# Editing a nanobody against a PIN domain protein

How does a binder cover an oily patch while satisfying the charges around it? That is the problem posed by this site on a PIN domain-containing protein from the TACK group of archaea, where leucine-rich helices are bordered by acidic and basic side chains.

Target sequence: MSLILIDTNVFLELLLGRKRAEECERLLDLVSKGEIEAVVTHFSVHALEAILKDSEALILLLRNIQYSSGLYVYSTDLTEEEAIAIVSQKMGRDFDDSLQYYVAKKLGAECIVSFDKHFDGLDIPRVEPKHILERTRKR

Starting nanobody (VHH): EVQLVESGGGLVQPGRSLTLSCAASGFTISSYIMGWYRQAPGKQRELVAAIGGSLTYYADSVKGRFTISRDNAKNSIYLQMNSLRPEDTALYYCAASLLFSTDRYWGQGTQVTVSS

A model of the two together, with the target as the first chain:
């Protein structure tokens, strides 16, 4: 199974119990068991902290990331972030989206799993958790 | 060994209150999503309330009447059930899961009966 990058909003959908929480839970279950290999950026982890404003929820999240055998955290360094900012400026894309795309390209991810349609039209496909679940369904 | 032990069920009249307790052992509840489910005769088990960190969820049918809480020091969760109705009659189960897991650990259940 090829590597996927999981965008911030997939985790947020689950944590806040939104409409698509179930498909996010099912995807992250496969990742946690090592059946799917996935990367989340440290940038996404920090963004979740800022959105949640709840240290206990963040602790829960961080522990479960650490427990997950198929989930890897990638941290960009300053040299990478300078390059991302230059590309973001040239392409007229949001820095946050550009960072996620950069990491997906660098690590050879086959897709970006996100509900954010701003990732459409890149040379890496954007998919939603249900699309991953459909292709991994087996007998 | 993971165990969840519910208590506090009983027979009560409509409009009264009950508090359910669930004591966990074999794991630390602060790392888990904890929840209460219920199953009425002839119906499927349904989620009633859940708590992860300080985030809570309630089924629409119990919002404003039920409150889930946790006590990490006692490794326990509680369900405060106010303004009980006959349709709340069910076997109530404590459940635990990791955030990124569809697997649930279940208790054996405690019966709540709301009847005149």
């Amino acid at each position: 199974m090829s590597l996927i990058l999981i965008d911030t909003n997939v985790f947020l959908e689950l944590l806040l119990g939104r409409k698509r929480a179930e498909e996010c839970e099912r995807l992250l279950d496969l990742v946690s068991k090592g059946e799917i290999e996935a990367v989340v950026t440290h940038f996404s982890v920090h963004a979740l902290e800022a959105i949640l404003k709840d240290s206990e929820a963040l602790i829960l999240l961080l522990r479960n990331i650490q427990y997950s055998s198929g989930l890897y955290v990638y941290s960009t360094d300053l040299t990478e972030e300078e390059a991302i900012a230059i590309v973001s400026q040239k392409m007229g894309r949001d820095f946050d989206d550009s960072l996620q795309y950069y990491v997906a390209k660098k690590l050879g991810a086959e897709c970006i799993v996100s509900f954010d349609k701003h990732f459409d039209g890149l040379d890496i496909p954007r998919v939603e958790p249900k699309h991953i679940l459909e292709r991994t369904r087996k007998r | 060994e993971v165990q969840l032990v519910e208590s506090g069920g009983g027979l009560v009249q409509p409009g009264r209150s009950l508090t359910l307790s669930c004591a966990a052992s074999g794991f630390t509840i602060s790392s888990y999503i904890m929840g209460w489910y219920r199953q009425a005769p002839g119906k499927q088990r349904e989620l009633v309330a859940a708590i992860g960190g300080s985030l809570t969820y309630y089924a629409d049918s119990v919002k404003g009447r039920f409150t889930i809480s946790r006590d990490n020091a006692k490794n326990s969760i509680y369900l405060q059930m106010n303004s009980l109705r006959p349709e709340d009659t069910a076997l109530y189960y404590c459940a635990a899961s990791l955030l990124f897991s569809t697997d649930r650990y279940w208790g054996q259940g405690t019966q709540v009966t709301v009847s005149s």

Residues are numbered sequentially along each chain, not by an antibody scheme. All structures and changes in binding described here are computed, and none has been measured.

At the start, the binder's third recognition loop, CDR3, sets Leu99 and Phe100 against the oily patch, while CDR1 and CDR2 make lighter contact. Each variant is built from the best design so far and compared with it.

## 1. L98A

Problem: What does L98A, which shortens a CDR3 side chain, do?

Solution: Predicted affinity falls sharply. Binder Leu98 only grazes target Asn64, yet the alanine variant has no reliable docked position. Contacts do not explain this, though the leucine may support the loop's shape. Leu98 stays.

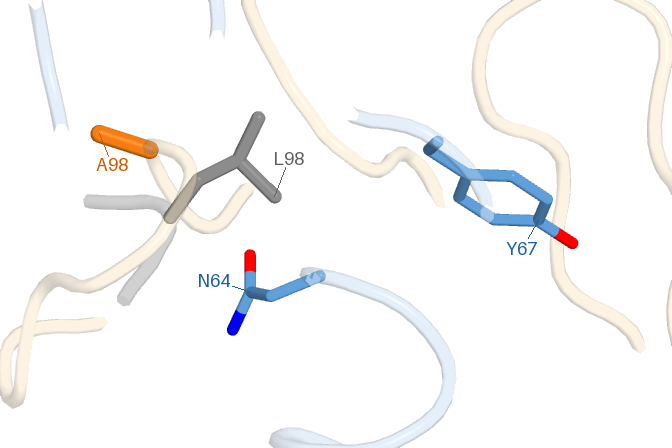
L98A near target Asn64 and Tyr67, with the old side chain gray, the new one orange and target residues blue. Only one of the repeated predictions is pictured each time, with dashes for its possible hydrogen bonds; the text goes by what most predictions agree on, which may be fewer bonds.

## 2. L99Y

Problem: How does an aromatic ring in CDR3, L99Y, fare?

Solution: The variant is predicted to bind far more weakly and is dropped. Binder Leu99 nestles against target Leu14, Leu15, Leu61 and Asn64, and its backbone hydrogen-bonds to that asparagine. With tyrosine, the binder cannot be placed with confidence. A rigid ring with a polar tip may fit poorly among leucines.

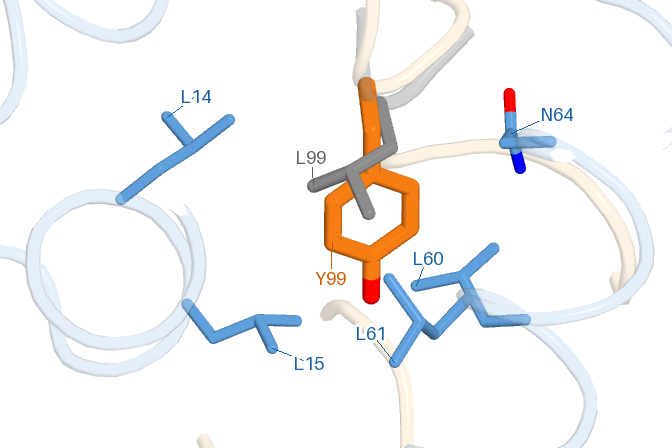
L99Y overlaid on the earlier pose, with target Leu14, Leu15, Leu61 and Asn64.

## 3. F100M

Problem: What happens when F100M trades a CDR3 ring for a flexible chain?

Solution: Computed binding goes down steeply. Binder Phe100 lies against target Phe11, Leu14, Leu28, Leu61, Asn64 and Ile65, with a backbone hydrogen bond to target Ser32. Methionine yields no dependable complex, suggesting that this pocket needs the ring's shape as well as its oiliness. Phe100 stays.

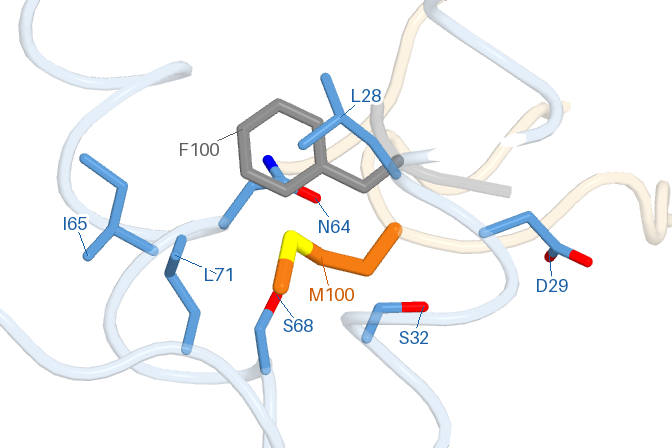
F100M overlaid on the earlier pose, with target Leu28, Ser32, Asn64 and Ile65.

## 4. L55F and T102R

Problem: What follows from L55F in CDR2 together with T102R in CDR3?

Solution: The pair is predicted to weaken binding greatly, and neither edit is kept. Binder Leu55 rests on target Ala57, while binder Thr102 touches target Glu25, Arg26 and Asp29 and hydrogen-bonds to the last. The variant's placement is uncertain. Either larger side chain could be crowding its site.

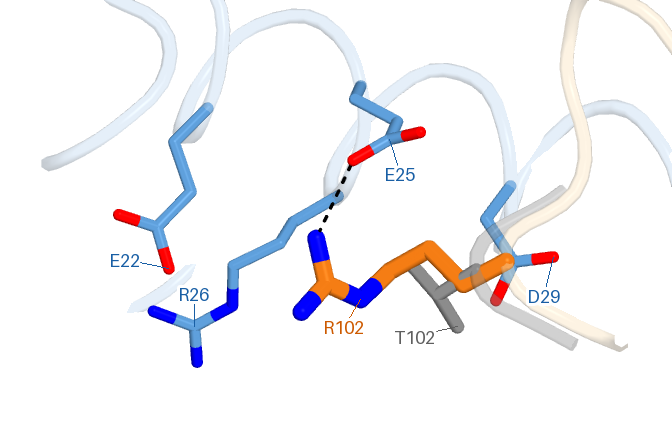
T102R with target Glu25, Arg26 and Asp29.

## 5. G53K

Problem: How does G53K, which adds a positive charge to CDR2, affect binding?

Solution: The predicted effect is strongly negative. Binder Gly53 skims target Glu56, Ala57 and Leu60, and no convincing complex emerges with lysine. The loop may need glycine's small size or backbone freedom here, and Gly53 remains.

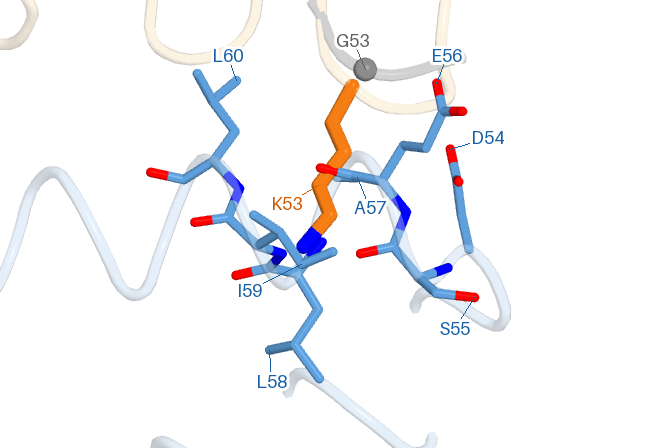
G53K overlaid on the earlier pose, with target Glu56, Ala57 and Leu60.

## 6. Y57N

Problem: What comes of replacing a CDR2 ring with a small amide, Y57N?

Solution: Predicted affinity rises, making this the best design so far. Binder Tyr57 has no consistent partner, whereas Asn57 settles against Gly17 in a target loop. Glycine leaves the backbone exposed, and a compact polar group may approach it more easily.

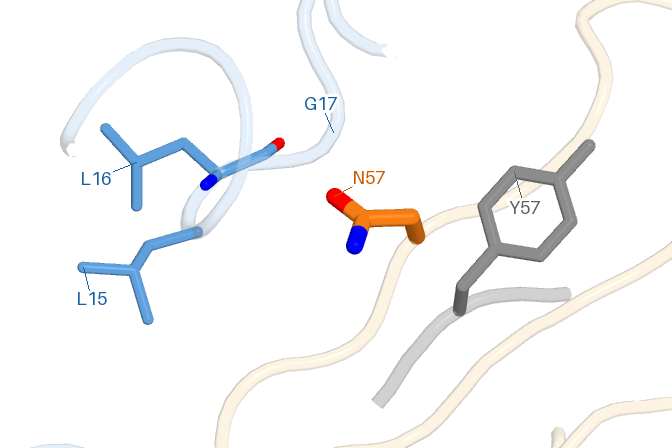
Y57N with target Leu15, Leu16 and Gly17.

## 7. R104K

Problem: What does R104K, exchanging one positive CDR3 residue for another, change?

Solution: The variant is predicted to bind more weakly, so Arg104 stays. This binder arginine forms a salt bridge with target Glu25, which lysine hardly reaches. A backbone hydrogen bond from binder Phe100 to target Asn64, present in the best design so far, also disappears. Charge alone seems insufficient without arginine's reach and broad hydrogen-bonding tip.

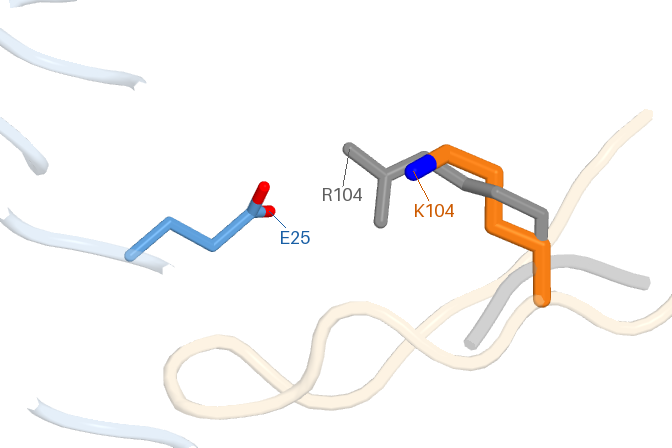
R104K with target Glu25.

## 8. R104N

Problem: How does a neutral amide at the same position, R104N, compare?

Solution: Predicted affinity falls a long way, and the edit is discarded. No trustworthy arrangement of the complex is found. Asparagine is short and uncharged, so losing the salt bridge to target Glu25 is a likely cause.

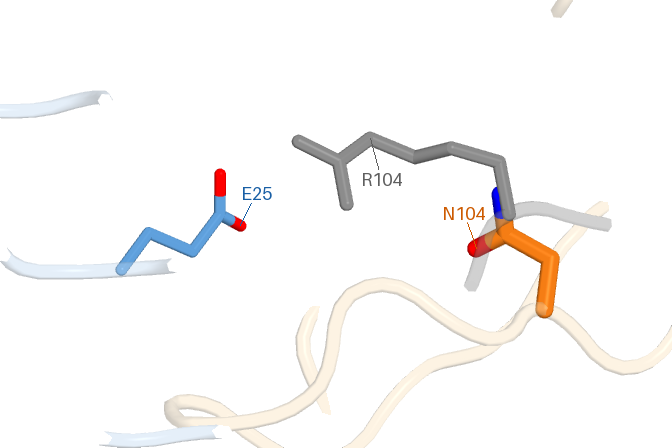
R104N with target Glu25.

## 9. L99V

Problem: What is the effect of a smaller hydrophobic residue in CDR3, L99V?

Solution: Computed binding goes down. Binder Val99 touches target Leu60 and Asn64 and makes a backbone hydrogen bond to the latter, but gives up target Leu14, Leu15 and Leu61. Binder Phe100 loses its own bond to that asparagine. Valine appears too short to span the patch, and Leu99 stays.

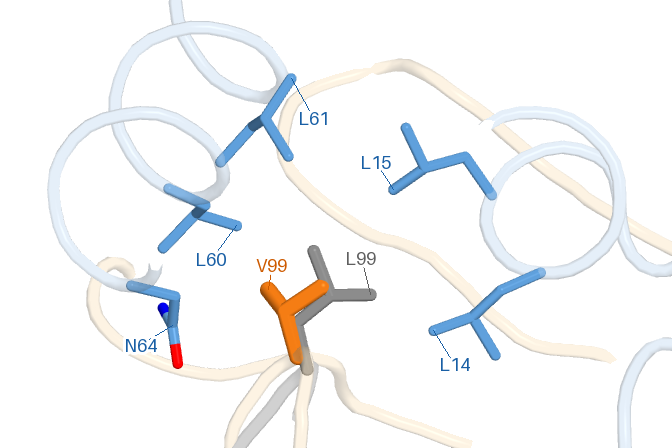
L99V with target Leu14, Leu15, Leu60, Leu61 and Asn64.

## 10. G52D and S54L

Problem: How do G52D and S54L behave together in CDR2?

Solution: They are predicted to weaken binding severely, and both are dropped. Binder Gly52 brushes target Asp54, Ala57 and Leu60, and binder Ser54 makes a backbone hydrogen bond to target Asp54. The variant does not dock reliably. The new aspartate might repel the target's, but the leucine could also be responsible.

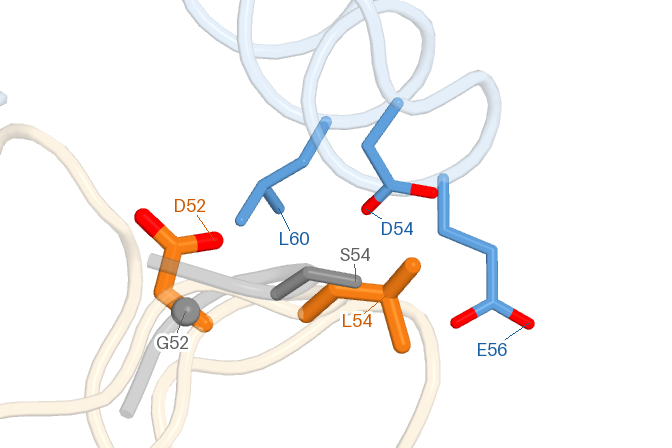
G52D and S54L with target Asp54, Glu56 and Leu60.

## 11. R104H

Problem: What happens when R104H puts histidine in CDR3?

Solution: The variant is predicted to bind much more weakly. The salt bridge to target Glu25 goes, and binder His104, shorter and mostly neutral, finds no lasting partner. Binder Asn57 also leaves target Gly17, and binder Phe100 loses its bond to target Asn64. Arg104 is retained, and its bridge may help hold the wider interface in place.

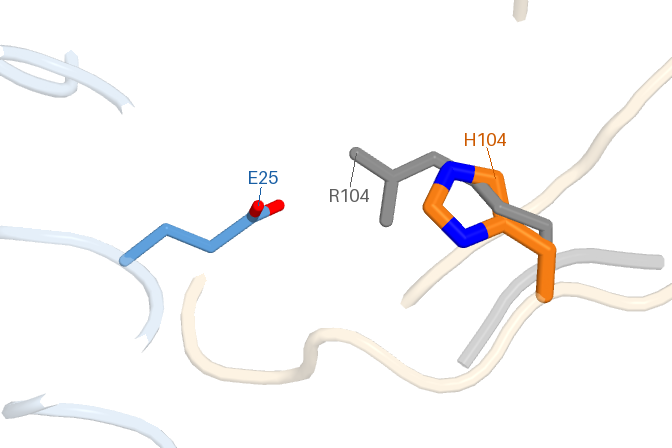
R104H with target Glu25.

## 12. L99W and S101N

Problem: What do L99W and S101N do together in CDR3?

Solution: Their predicted effect is large and negative, so neither is kept. Binder Trp99 meets target Leu15, Leu60 and Leu61 and forms a backbone hydrogen bond to target Asn64, but misses target Leu14. Binder position 101 makes only glancing contact before and after. Elsewhere, binder Leu55 gains target Leu52 while binder Thr102 loses target Arg26. Tryptophan's bulk may displace the loop, although the edits cannot be separated.

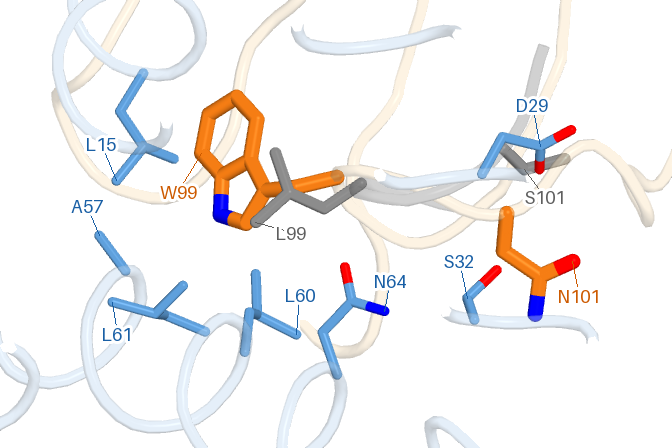
L99W and S101N with target Leu15, Asp29, Ser32, Leu60, Leu61 and Asn64.

## 13. N57Y and D103T

Problem: What results from N57Y in CDR2 combined with D103T in CDR3?

Solution: Computed binding goes down heavily, and both edits are set aside. Beforehand, binder Asn57 rests on target Gly17 and binder Asp103 only just reaches target Lys33. Afterward, the binder's position is unclear. Restoring tyrosine undoes an earlier gain and probably contributes, but the share due to D103T is unknown.

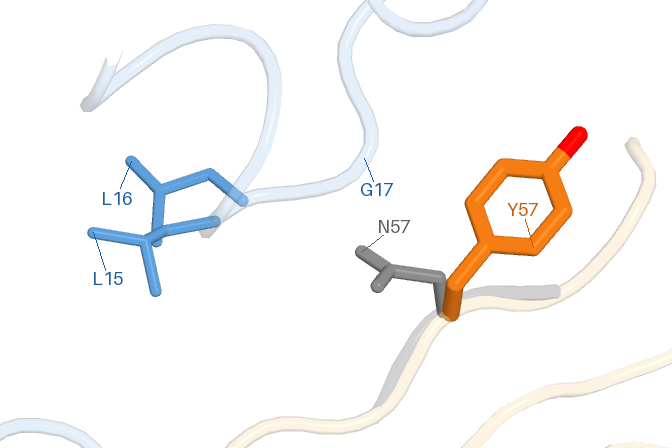
N57Y overlaid on the earlier pose, with target Leu15, Leu16 and Gly17.

## 14. S30Y

Problem: How does a larger side chain in CDR1, S30Y, fare?

Solution: Predicted affinity is essentially unchanged, and Ser30 stays. This binder serine grazes target Leu60, whereas tyrosine lies against target Glu56. A new contact need not be a gain, perhaps because covering a charged group displaces favorable water.

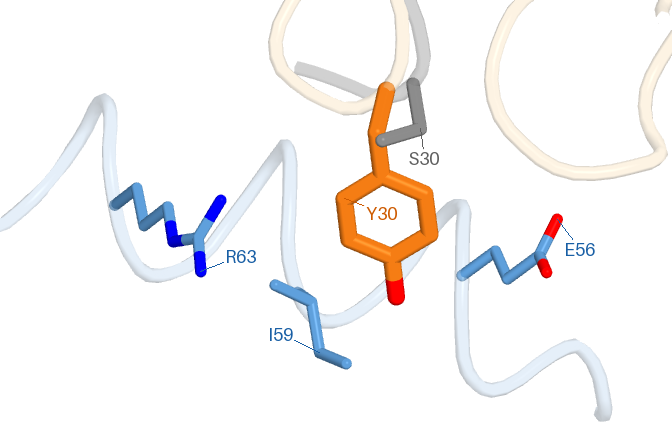
S30Y with target Glu56, Ile59 and Arg63.

## 15. S54Q

Problem: What does a longer polar side chain in CDR2, S54Q, do?

Solution: The edit is predicted to weaken binding and is dropped. Binder Gln54 keeps the backbone hydrogen bond to target Asp54 and also leans on that residue, while binder Ile33 gains contact with target Leu60. However, binder Phe100 loses its bond to target Asn64, which may outweigh those additions.

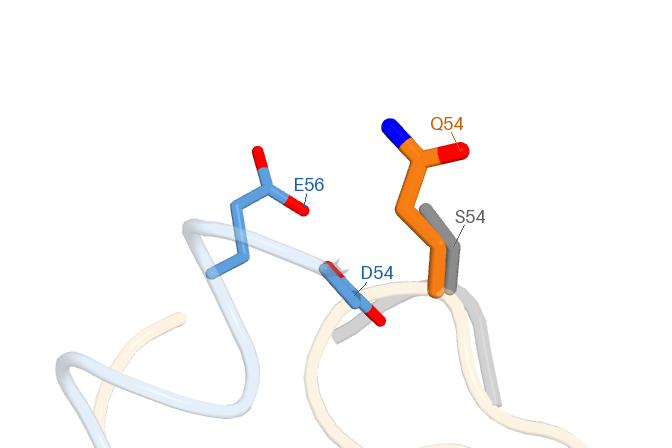
S54Q with target Asp54 and Glu56.

## 16. S31D and S54G

Problem: What follows from S31D in CDR1 together with S54G in CDR2?

Solution: The variant is predicted to bind more tightly and becomes the best design so far. Binder Asp31 forms a salt bridge with target Arg63, where serine offers a hydrogen bond. Binder Gly54 preserves the backbone bond to target Asp54, which needs no side chain, and binder Leu55 gains target Leu15. Charge pairing and a freer loop are both plausible causes, and neither edit can take sole credit.

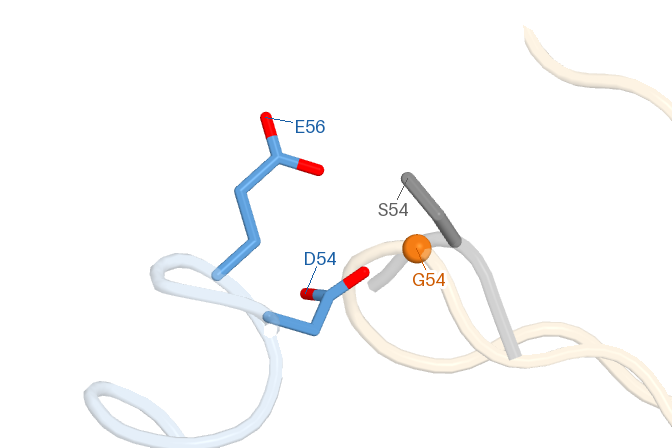
S54G with target Asp54 and Glu56.

## 17. L55W

Problem: How does a broad aromatic ring in CDR2, L55W, compare?

Solution: Predicted affinity falls sharply, so Leu55 stays. Binder Trp55 touches target Leu15 and Ala57, just as leucine does. The losses lie elsewhere: binder Asn57 parts from target Gly17, and binder Leu99 from target Leu14. The added bulk may prop these residues away from the surface.

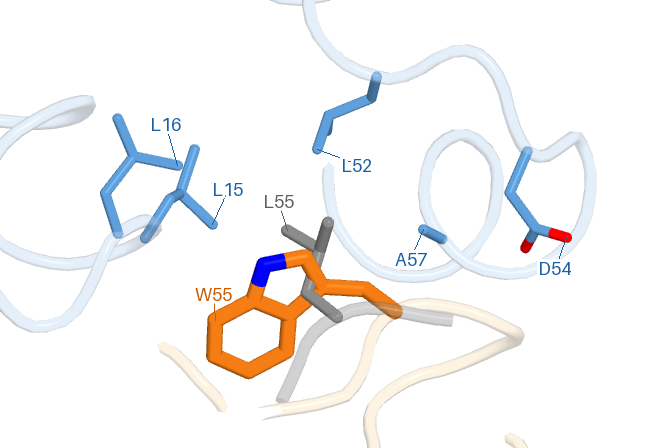
L55W with target Leu15, Leu52, Asp54 and Ala57.

## 18. G52K

Problem: What happens when G52K gives CDR2 a long, positive side chain?

Solution: Computed binding goes up, and the edit is carried forward. Binder Gly52 only skims target Ala57 and Leu60. Lysine lies along target Leu15 and hydrogen-bonds to the backbone of target Leu14, while binder Asn57 gains a hydrogen bond to the backbone of target Leu16. Lysine seems to use both its parts, the hydrocarbon stem for packing and the amine for bonding.

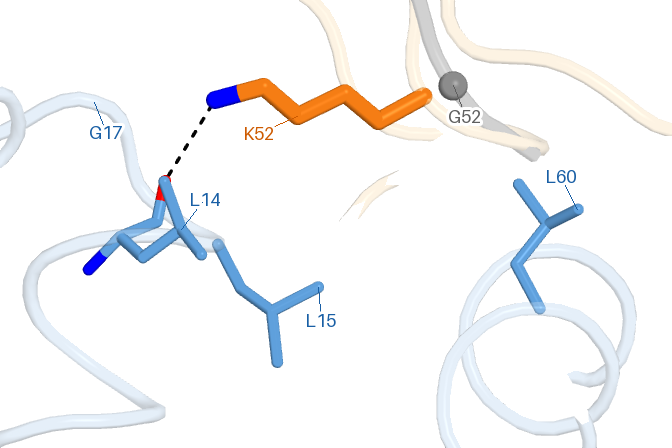
G52K with target Leu14, Leu15, Gly17 and Leu60.

## The resulting design

The best design overall carries S31D, G52K, S54G and Y57N. It is predicted to bind far more tightly than the starting nanobody, and its interface is modelled with confidence.

Final sequence: EVQLVESGGGLVQPGRSLTLSCAASGFTISDYIMGWYRQAPGKQRELVAAIKGGLTNYADSVKGRFTISRDNAKNSIYLQMNSLRPEDTALYYCAASLLFSTDRYWGQGTQVTVSS

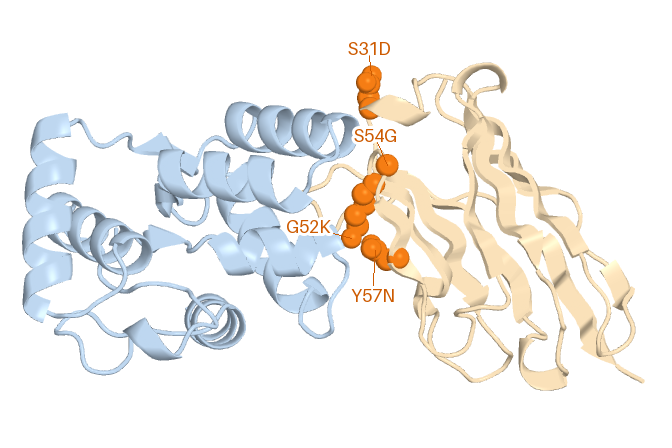
The final complex, with the target pale blue, the binder pale orange and side chains that differ from the start as orange spheres.

## What does this target want from a binder?

The predictions favor a closely fitted hydrophobic core, with binder Leu99 and Phe100 against the target's leucine-rich helices. Around it they favor matched charges, most clearly binder Arg104 opposite target Glu25, where lysine, asparagine and histidine all fall short. In the final model, binder Asp31, Asp103 and framework Arg70 also pair with target Arg63, Lys33 and Glu56 respectively, and binder Thr102 hydrogen-bonds to target Asp29, though none of these is tested alone.

In the binder's CDR2, the predictions favor Lys52 and Asn57 as hydrogen-bond partners for the target backbone at Leu14 and Leu16. The rest of that preferred binder loop has glycines at 53 and 54 and a leucine at 55. Placement matters, since lysine is predicted to strengthen binding at 52 and greatly weaken it at 53.

The predictions argue against trimming binder Leu98, resizing Leu99, removing the Phe100 ring or adding bulk at positions 53 to 55. They favor new contacts that leave the CDR3 interactions intact.